# Reading the interface between a nanobody and an acyl carrier protein

The target is an acyl carrier protein from unclassified Candidatus Omnitrophota.

Target sequence: MAVEQKVKEVLKKVLDIKESEIVPGAKLDESLGIDSTEMVEISVAIKKELGIPLKDNELKKSHSFNEIVAIIASKKPTGSSSHGLGCGCGH

Starting nanobody, numbered sequentially along the chain: DVQLVESGGGVVQPGGSLRLSCVASGYPVSDLSNGWYRQAPGKEREKVAHIYIYGGTRYADSAKGRFTISRDESKNTVYLQMNSLRPEDTAAYYCRAFRNDRGAPYWGQGTLVTVSS

In silico complex, binder last:
């Protein structure tokens, strides 16, 4: 499942909104009317659902959906390459 | 373009009520994602309430149970009903509209609410 779709699902769940309300290039606070508390809730949910290293203030309500996806996509998943020395030689 | 004009601000005692109005022109309110924001002296502007195009609403924790956002499509107006007002609600209140099709916000001029005895 793509990062974009996972982030959409988190927003829909946390905010109880329809996908049509997500405007990809618009700031979340302007388009969705979220506040700092709600942005913290979203950040916690993203970290939990996606299993990524995310600092408390990395995602801001002034970010757009696209910017959030880009920030998340820049994160290395725990299982991508961090400990591949033991089994990367199998092919 | 969307133009927004707020009204209904004033001075009220604690425990009182006010209804703010935001008259939109140039675009139907039924197709806008609308919100009310406030800014107290020396503080950052903060969300109070939001109403989505589909009609769902969200509120800041400070407003829940006391404030109600609504719209009247026949008057092209968004309202904020403020009950059980407290001194910390004192602020300039701003109407904001957002056009999802343009990805653009529009702001009103603001209306002042003072809650004091």
């Amino acid at each position: 499942m793509a990062v974009e779709q996972k982030v959409k699902e988190v927003l829909k769940k946390v905010l109880d909104i329809k996908e049509s309300e997500i405007v990809p290039g618009a700031k979340l606070d302007e388009s969705l009317g979220i506040d700092s508390t709600e942005m913290v809730e979203i950040s916690v949910a993203i970290k939990k659902e996606l299993g990524i290293p995310l600092k408390d203030n990395e995602l801001k309500k002034s970010h757009s959906f696209n910017e959030i996806v880009a920030i998340i996509a820049s994160k290395k998943p725990t299982g991508s390459s961090s400990h591949g020395l033991g089994c990367g030689c199998g092919h | 373009d969307v133009q927004l004009v707020e009204s209904g601000g004033g001075v009220v005692q604690p425990g009182g009520s006010l209804r703010l109005s935001c008259v939109a022109s140039g675009y139907p309110v039924s197709d806008l994602s609308n919100g009310w924001y406030r800014q107290a002296p020396g503080k950052e502007r903060e969300k109070v309430a939001h109403i989505y195009i589909y009609g769902g609403t969200r509120y800041a924790d400070s407003a829940k149970g006391r404030f109600t956002i609504s719209r009247d499509e026949s008057k092209n107006t968004v309202y904020l009903q403020m009950n059980s007002l407290r001194p910390e609600d004192t602020a300039a209140y701003y109407c904001r509209a957002f056009r999802n099709d343009r990805g653009a916000p529009y702001w009103g001029q603001g209306t002042l609410v003072t809650v004091s005895s």

All structures and effects described here come from computation, and none was measured in an experiment.

## 1. Y52D, F98L and G103R

In the nanobody's CDR2, Y52 packs against target I17, E21 and L32 and hydrogen-bonds to the L32 backbone. In CDR3, F98 rests on target V23, A26, E30 and S31, while G103 grazes V23 and A26. How does this mutant compare with the start?

Result: Predicted binding is far weaker, and no reliable pose emerges. Losing either aromatic ring or adding a bulky arginine could be responsible. The starting design remains the current lead.

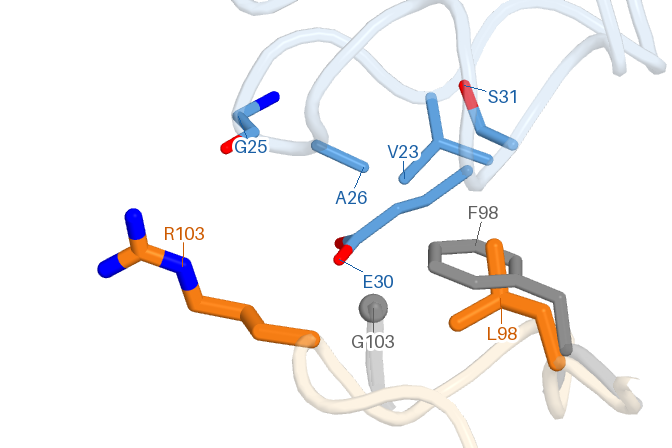
F98L and G103R overlaid on the earlier pose near target V23, A26, E30 and S31, with old side chains gray, new ones orange and target residues blue. The close-ups each come from a single predicted structure, whose polar contacts are dashed; the text goes by what most predictions agree on, which may be fewer bonds.

## 2. Y54H and P105A

Y54 in CDR2 packs against target K18 and E21 and hydrogen-bonds to E21 and the D16 backbone. P105 in CDR3 touches target E30. What do smaller side chains do here?

Result: The pair is predicted to be tolerated, without displacing the current lead. H54 keeps the packing and trades the D16 bond for another to E21, while A105 loses steady contact. One ring can apparently replace another at 54.

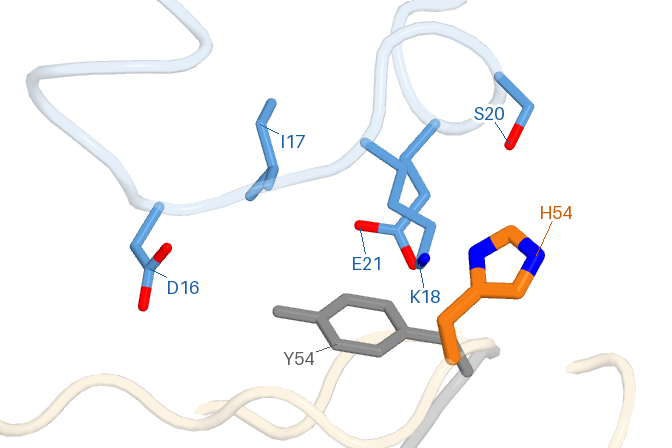
Y54H beside target D16, K18 and E21.

## 3. F98L

F98 covers target V23 and A26 in a loop, and E30 and S31 in a helix. Can leucine do the same job?

Result: The substitution is predicted to be severely damaging, leaving no dependable pose, and is dropped. Leucine is also hydrophobic, so the patch probably needs the broad, flat ring. This substitution alone could account for mutant 1.

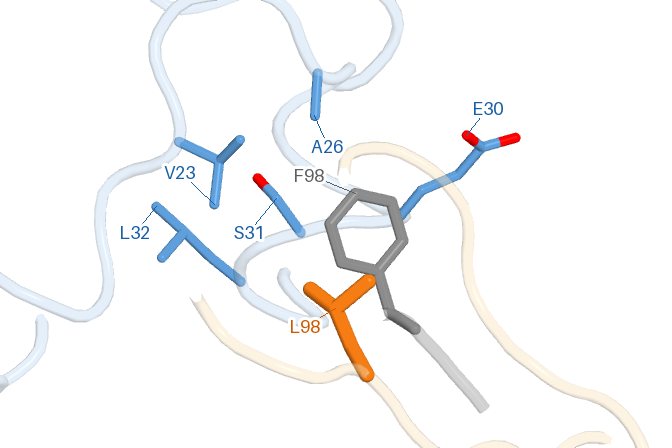
F98L near target V23, A26, E30 and S31.

## 4. T57I and G103A

T57 in CDR2 has no lasting target contact, and G103 only brushes target V23 and A26. What follows from making both more hydrophobic?

Result: The mutant is predicted to bind better and becomes the current lead. Neither residue gains contacts, but nanobody R58 adds a salt bridge to target E41 and a hydrogen bond to the V14 backbone. I53 takes over packing on target E21 from Y52, and Y54 loses its hydrogen bonds. The benefit may come from repositioned loops, and neither substitution can be credited alone.

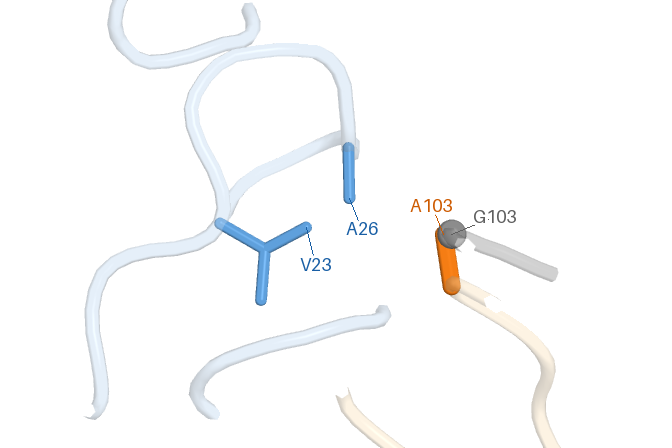
G103A beside target V23 and A26.

## 5. G56K and R96H

G56 in CDR2 skims target L15 and D16. R96 in CDR3 packs on target E30 and hydrogen-bonds to its backbone. What is the effect of lysine and histidine at these sites?

Result: Predicted binding is weaker, so neither is kept. K56 forms a salt bridge with target D16 and H96 retains the E30 contacts, but nanobody R58 loses its links to target V14 and E41. A new charge pair may cost more elsewhere than it brings.

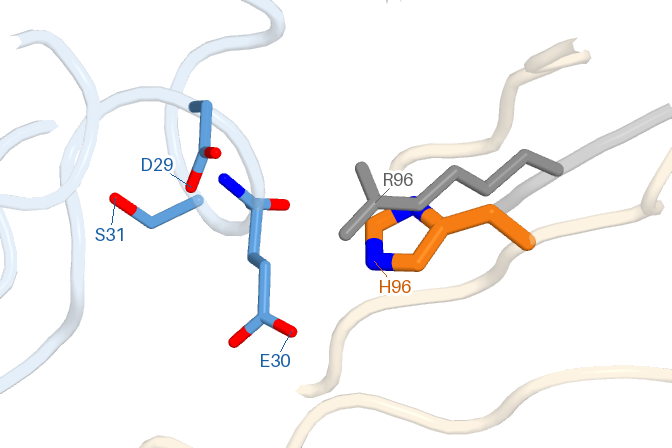
R96H near target D29, E30 and S31.

## 6. S33Y and Y54D

S33 in CDR1 lightly touches target S31, and Y54 lies against target K18 and E21. How does the mutant fare with a ring added at one site and removed at the other?

Result: It is predicted to bind much worse, has no credible pose and is set aside. Y33 may crowd the interface, or D54 may be repelled by target E21.

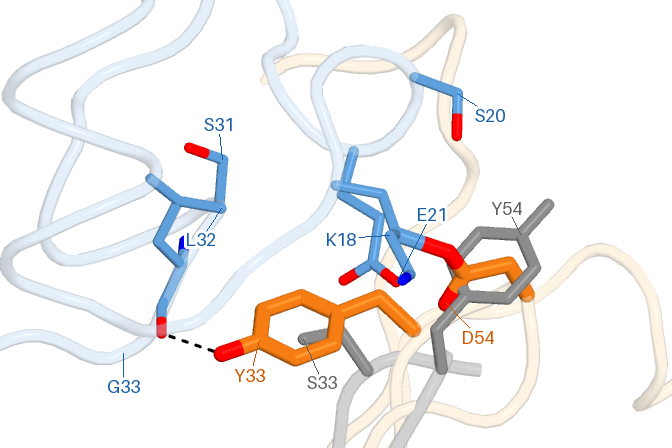
Y54D and S33Y near target K18, E21, S31 and L32.

## 7. P105L

In the current lead, P105 makes no steady contact with the target. Does leucine change anything?

Result: The predicted effect is positive, and this mutant becomes the current lead. L105 packs on target E30, and nanobody R96 gains a hydrogen bond to the target D29 backbone. Leucine probably reaches the glutamate's nonpolar stem more readily than proline or alanine does.

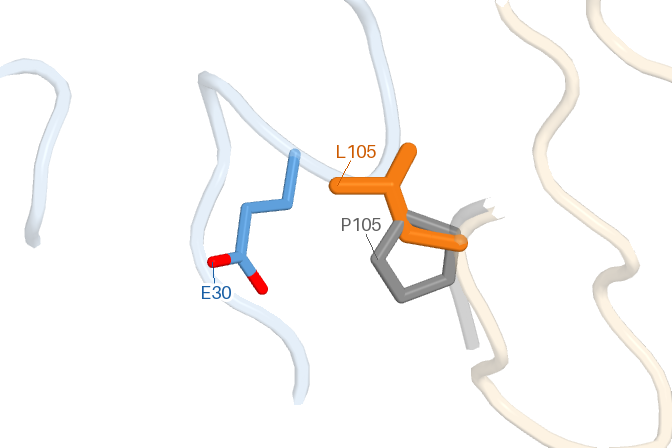
P105L beside target E30.

## 8. G56A and N100P

G56 is just within reach of target D16, while N100 in CDR3 packs on target V23. What happens when both become less flexible?

Result: Predicted binding is about the same, and the current lead stands. A56 packs on target D16 and nanobody F98 on V23, but P100 only grazes S20 and V23, and Y52 loses contact with L15. The gains and losses seem to cancel.

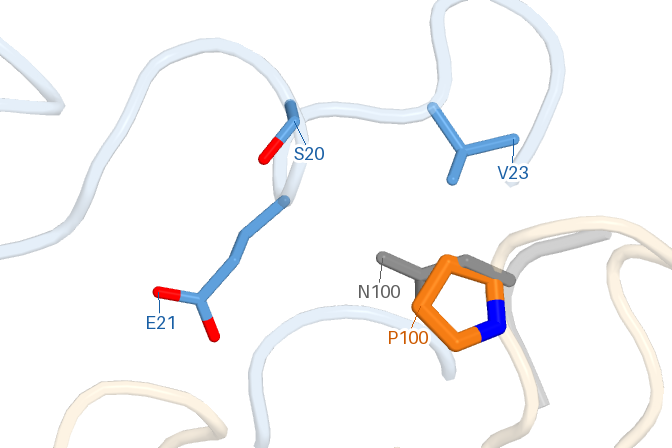
N100P near target S20, E21 and V23.

## 9. N34M, G56A and N100P

The same pair, replacing residues near target D16 and V23, now comes with a substitution at N34, a CDR1 residue without steady target contact. Does methionine there matter?

Result: Predicted binding is stronger, and the new current lead carries all three. The contact changes resemble those of mutant 8, so N34M makes the difference in this setting. Contacts do not explain why, since M34 also stays off the target. It may improve packing within the nanobody.

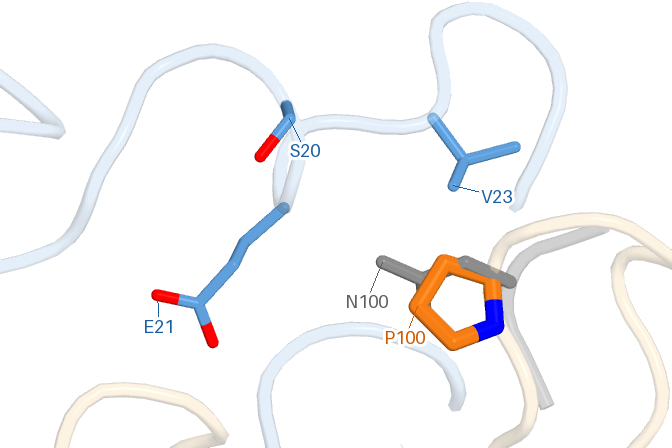
N100P in this mutant, with target S20, E21 and V23.

## 10. R96Y

R96 now hydrogen-bonds to the backbone of target D29 and E30 and packs on E30. Can tyrosine stand in?

Result: The predicted effect is strongly negative, with no trustworthy pose, so R96 stays. A rigid, bulky ring probably cannot fit where the flexible arginine reaches the backbone.

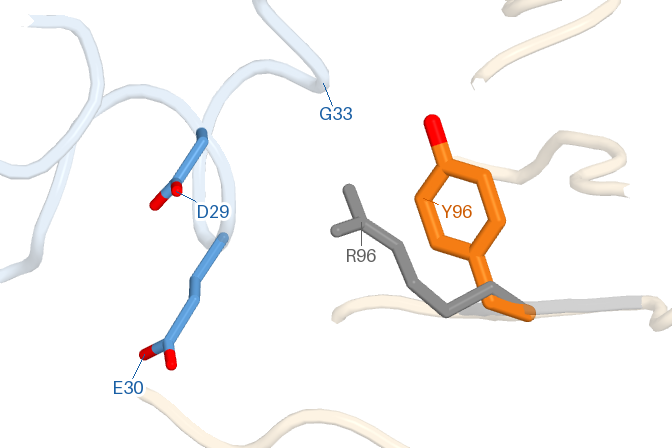
R96Y overlaid on the earlier pose near target D29, E30 and G33.

## 11. Y52R

Y52 packs on target I17 and L32 and hydrogen-bonds to the L32 backbone. How does a positive charge do here?

Result: The mutant is predicted to bind worse and is not kept. R52 holds on to target L32, reaches L15 and forms a salt bridge with E38, but gives up I17. Nanobody R58 loses its L15 packing and E41 salt bridge, suggesting that the two arginines compete for one area.

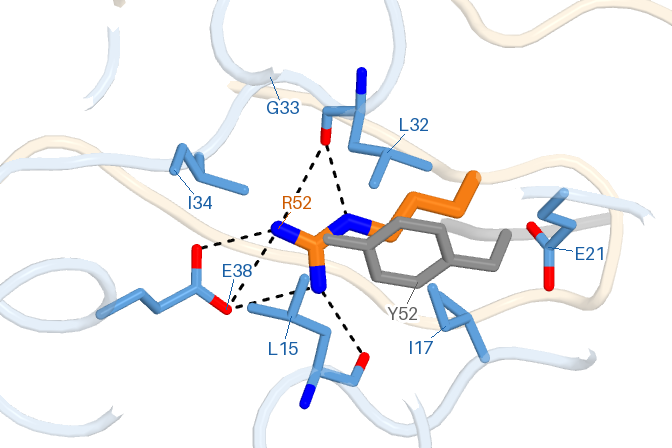
Y52R among target L15, I17, L32 and E38.

## 12. Y52D, Y54F and A103P

Y52 sits on target I17 and L32, Y54 sits on K18 and E21, and A103 brushes V23. What do these three substitutions do together?

Result: Predicted binding is far weaker, no convincing pose is found, and the current lead is unchanged. As in mutant 1, aspartate at 52 may be ill suited to a hydrophobic patch on an acidic surface, but it is never tested alone. P103 could also distort CDR3.

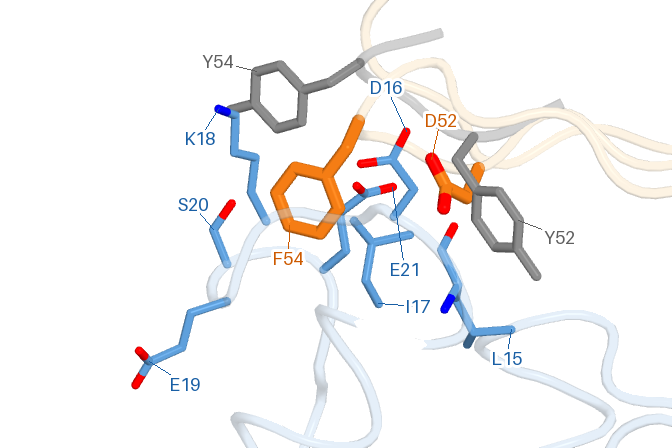
Y52D and Y54F overlaid on the earlier pose near target L15, I17, K18 and E21.

## 13. D31Y, S33L and I57T

Nanobody D31 in CDR1 and I57 have no steady target contact, while S33 grazes target S31. What comes of enlarging two CDR1 residues and restoring threonine at 57?

Result: The combination is predicted to be damaging and is discarded. L33 packs on target L32 and nanobody H50 on G33, while Y31 and T57 make no lasting contact. These contacts do not explain the loss, and any of the three could contribute.

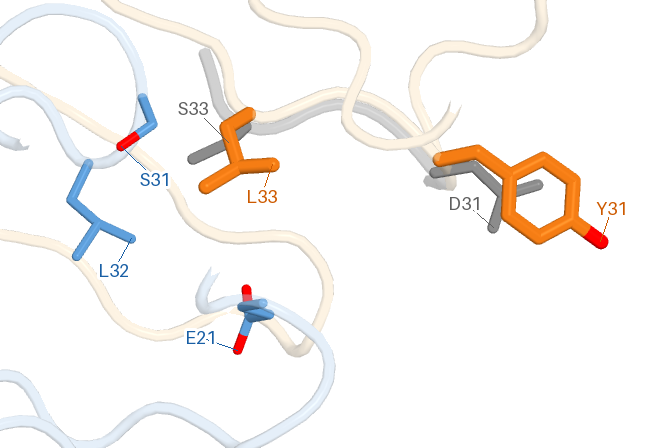
S33L and D31Y near target E21, S31 and L32.

## 14. Y54F

Y54 packs against target K18 and E21. Does its hydroxyl matter?

Result: The substitution is predicted to be tolerated, with no clear gain, so Y54 stays. F54 packs in the same way, suggesting that the ring does the work. That points to Y52D or A103P as the trouble in mutant 12.

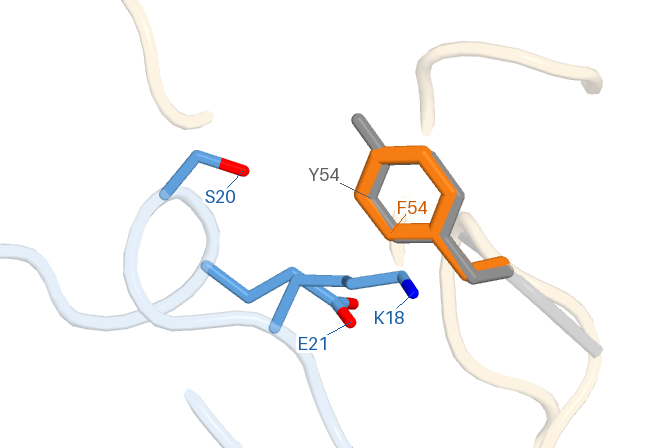
Y54F beside target K18, S20 and E21.

## 15. P100N

P100 makes only glancing contact with target V23. What happens when asparagine returns?

Result: The predicted effect is neutral, and the current lead keeps P100. N100 packs on target V23 again, so neither that contact nor proline's rigidity seems decisive.

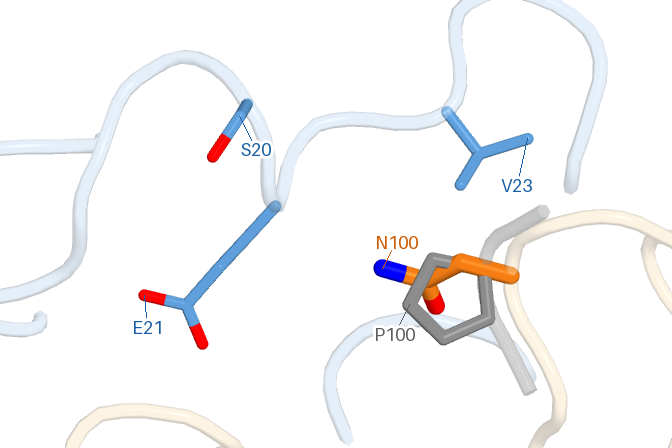
P100N near target S20, E21 and V23.

## 16. R96I

R96 lies against target E30 and bonds to the backbone of D29 and E30. How does a branched hydrophobic residue compare?

Result: The mutant is predicted to bind worse, and R96 is retained. I96 has no steady target contact, although nanobody Y37 picks up a hydrogen bond to the target D29 backbone. Isoleucine's shorter side chain cannot donate hydrogen bonds, which probably explains the loss.

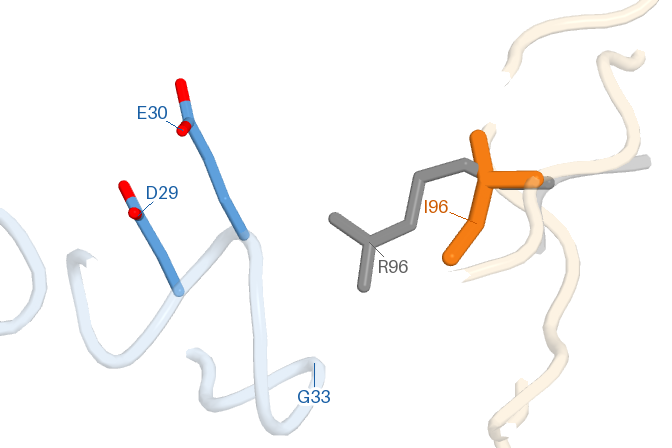
R96I near target D29, E30 and G33.

## 17. Y54N and R58M

Y54 packs on target K18 and E21. R58 in CDR2 forms salt bridges with target E38 and E41, packs on L15 and E38, and hydrogen-bonds to the V14 backbone. What do asparagine and methionine do in their place?

Result: Predicted binding is weaker, and neither is adopted. N54 exchanges its packing for a hydrogen bond to the target D16 backbone, and M58 keeps only the packing on E38. The lost salt bridges are a plausible cause, though the missing ring may share the blame.

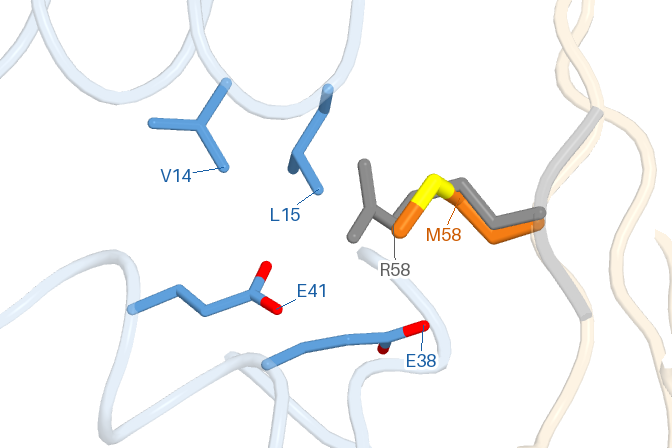
R58M near target V14, L15, E38 and E41.

## The final design

Mutant 9 is the best overall. It carries N34M, G56A, T57I, N100P, G103A and P105L, has a confidently modelled interface, and is predicted to bind far better than the start.

Final nanobody: DVQLVESGGGVVQPGGSLRLSCVASGYPVSDLSMGWYRQAPGKEREKVAHIYIYGAIRYADSAKGRFTISRDESKNTVYLQMNSLRPEDTAAYYCRAFRPDRAALYWGQGTLVTVSS

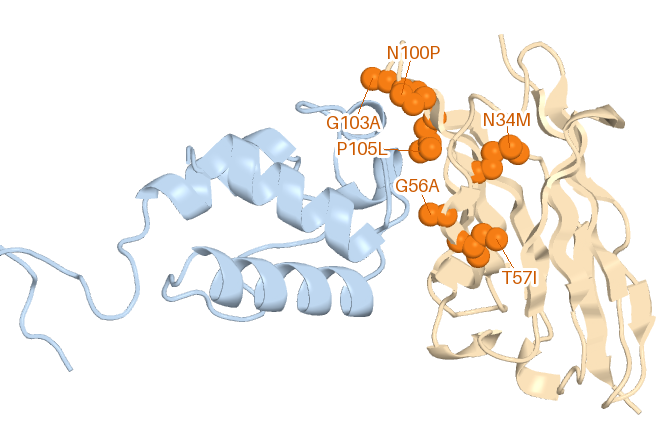
The final complex, with the target pale blue, the nanobody pale orange and the side chains that differ from the start as orange spheres.

## What this target wants

The predictions favor aromatic rings on the target's hydrophobic patches: nanobody F98 over target V23 and A26, and Y52 over I17 and L32. A ring also suits position 54, against target K18 and E21, where phenylalanine and probably histidine can replace tyrosine. Next to it, nanobody I53 holds target E21 through packing and a backbone hydrogen bond.

Long, basic side chains supply the main polar contacts. Nanobody R96 bonds to the backbone of target D29 and E30, and R58 pairs with E38 and E41. Framework K47, never varied here, also pairs with target E38 and touches G33 and D35.

Around this core, the modelled gains come from leucine at 105 against target E30, methionine at 34, and I57 together with A103. Position 100 accepts either asparagine or proline.

The predictions argue against leucine at 98, arginine at 52, and tyrosine or isoleucine at 96. Aspartate at 52 or 54, larger residues at 33, arginine or proline at 103, and the substitutions G56K, R96H and R58M are also suspect, though they are seen only in combinations. Even on this acidic surface, a new salt bridge is not enough: both mutants that add one through a new basic residue disturb R58 and are predicted to bind worse.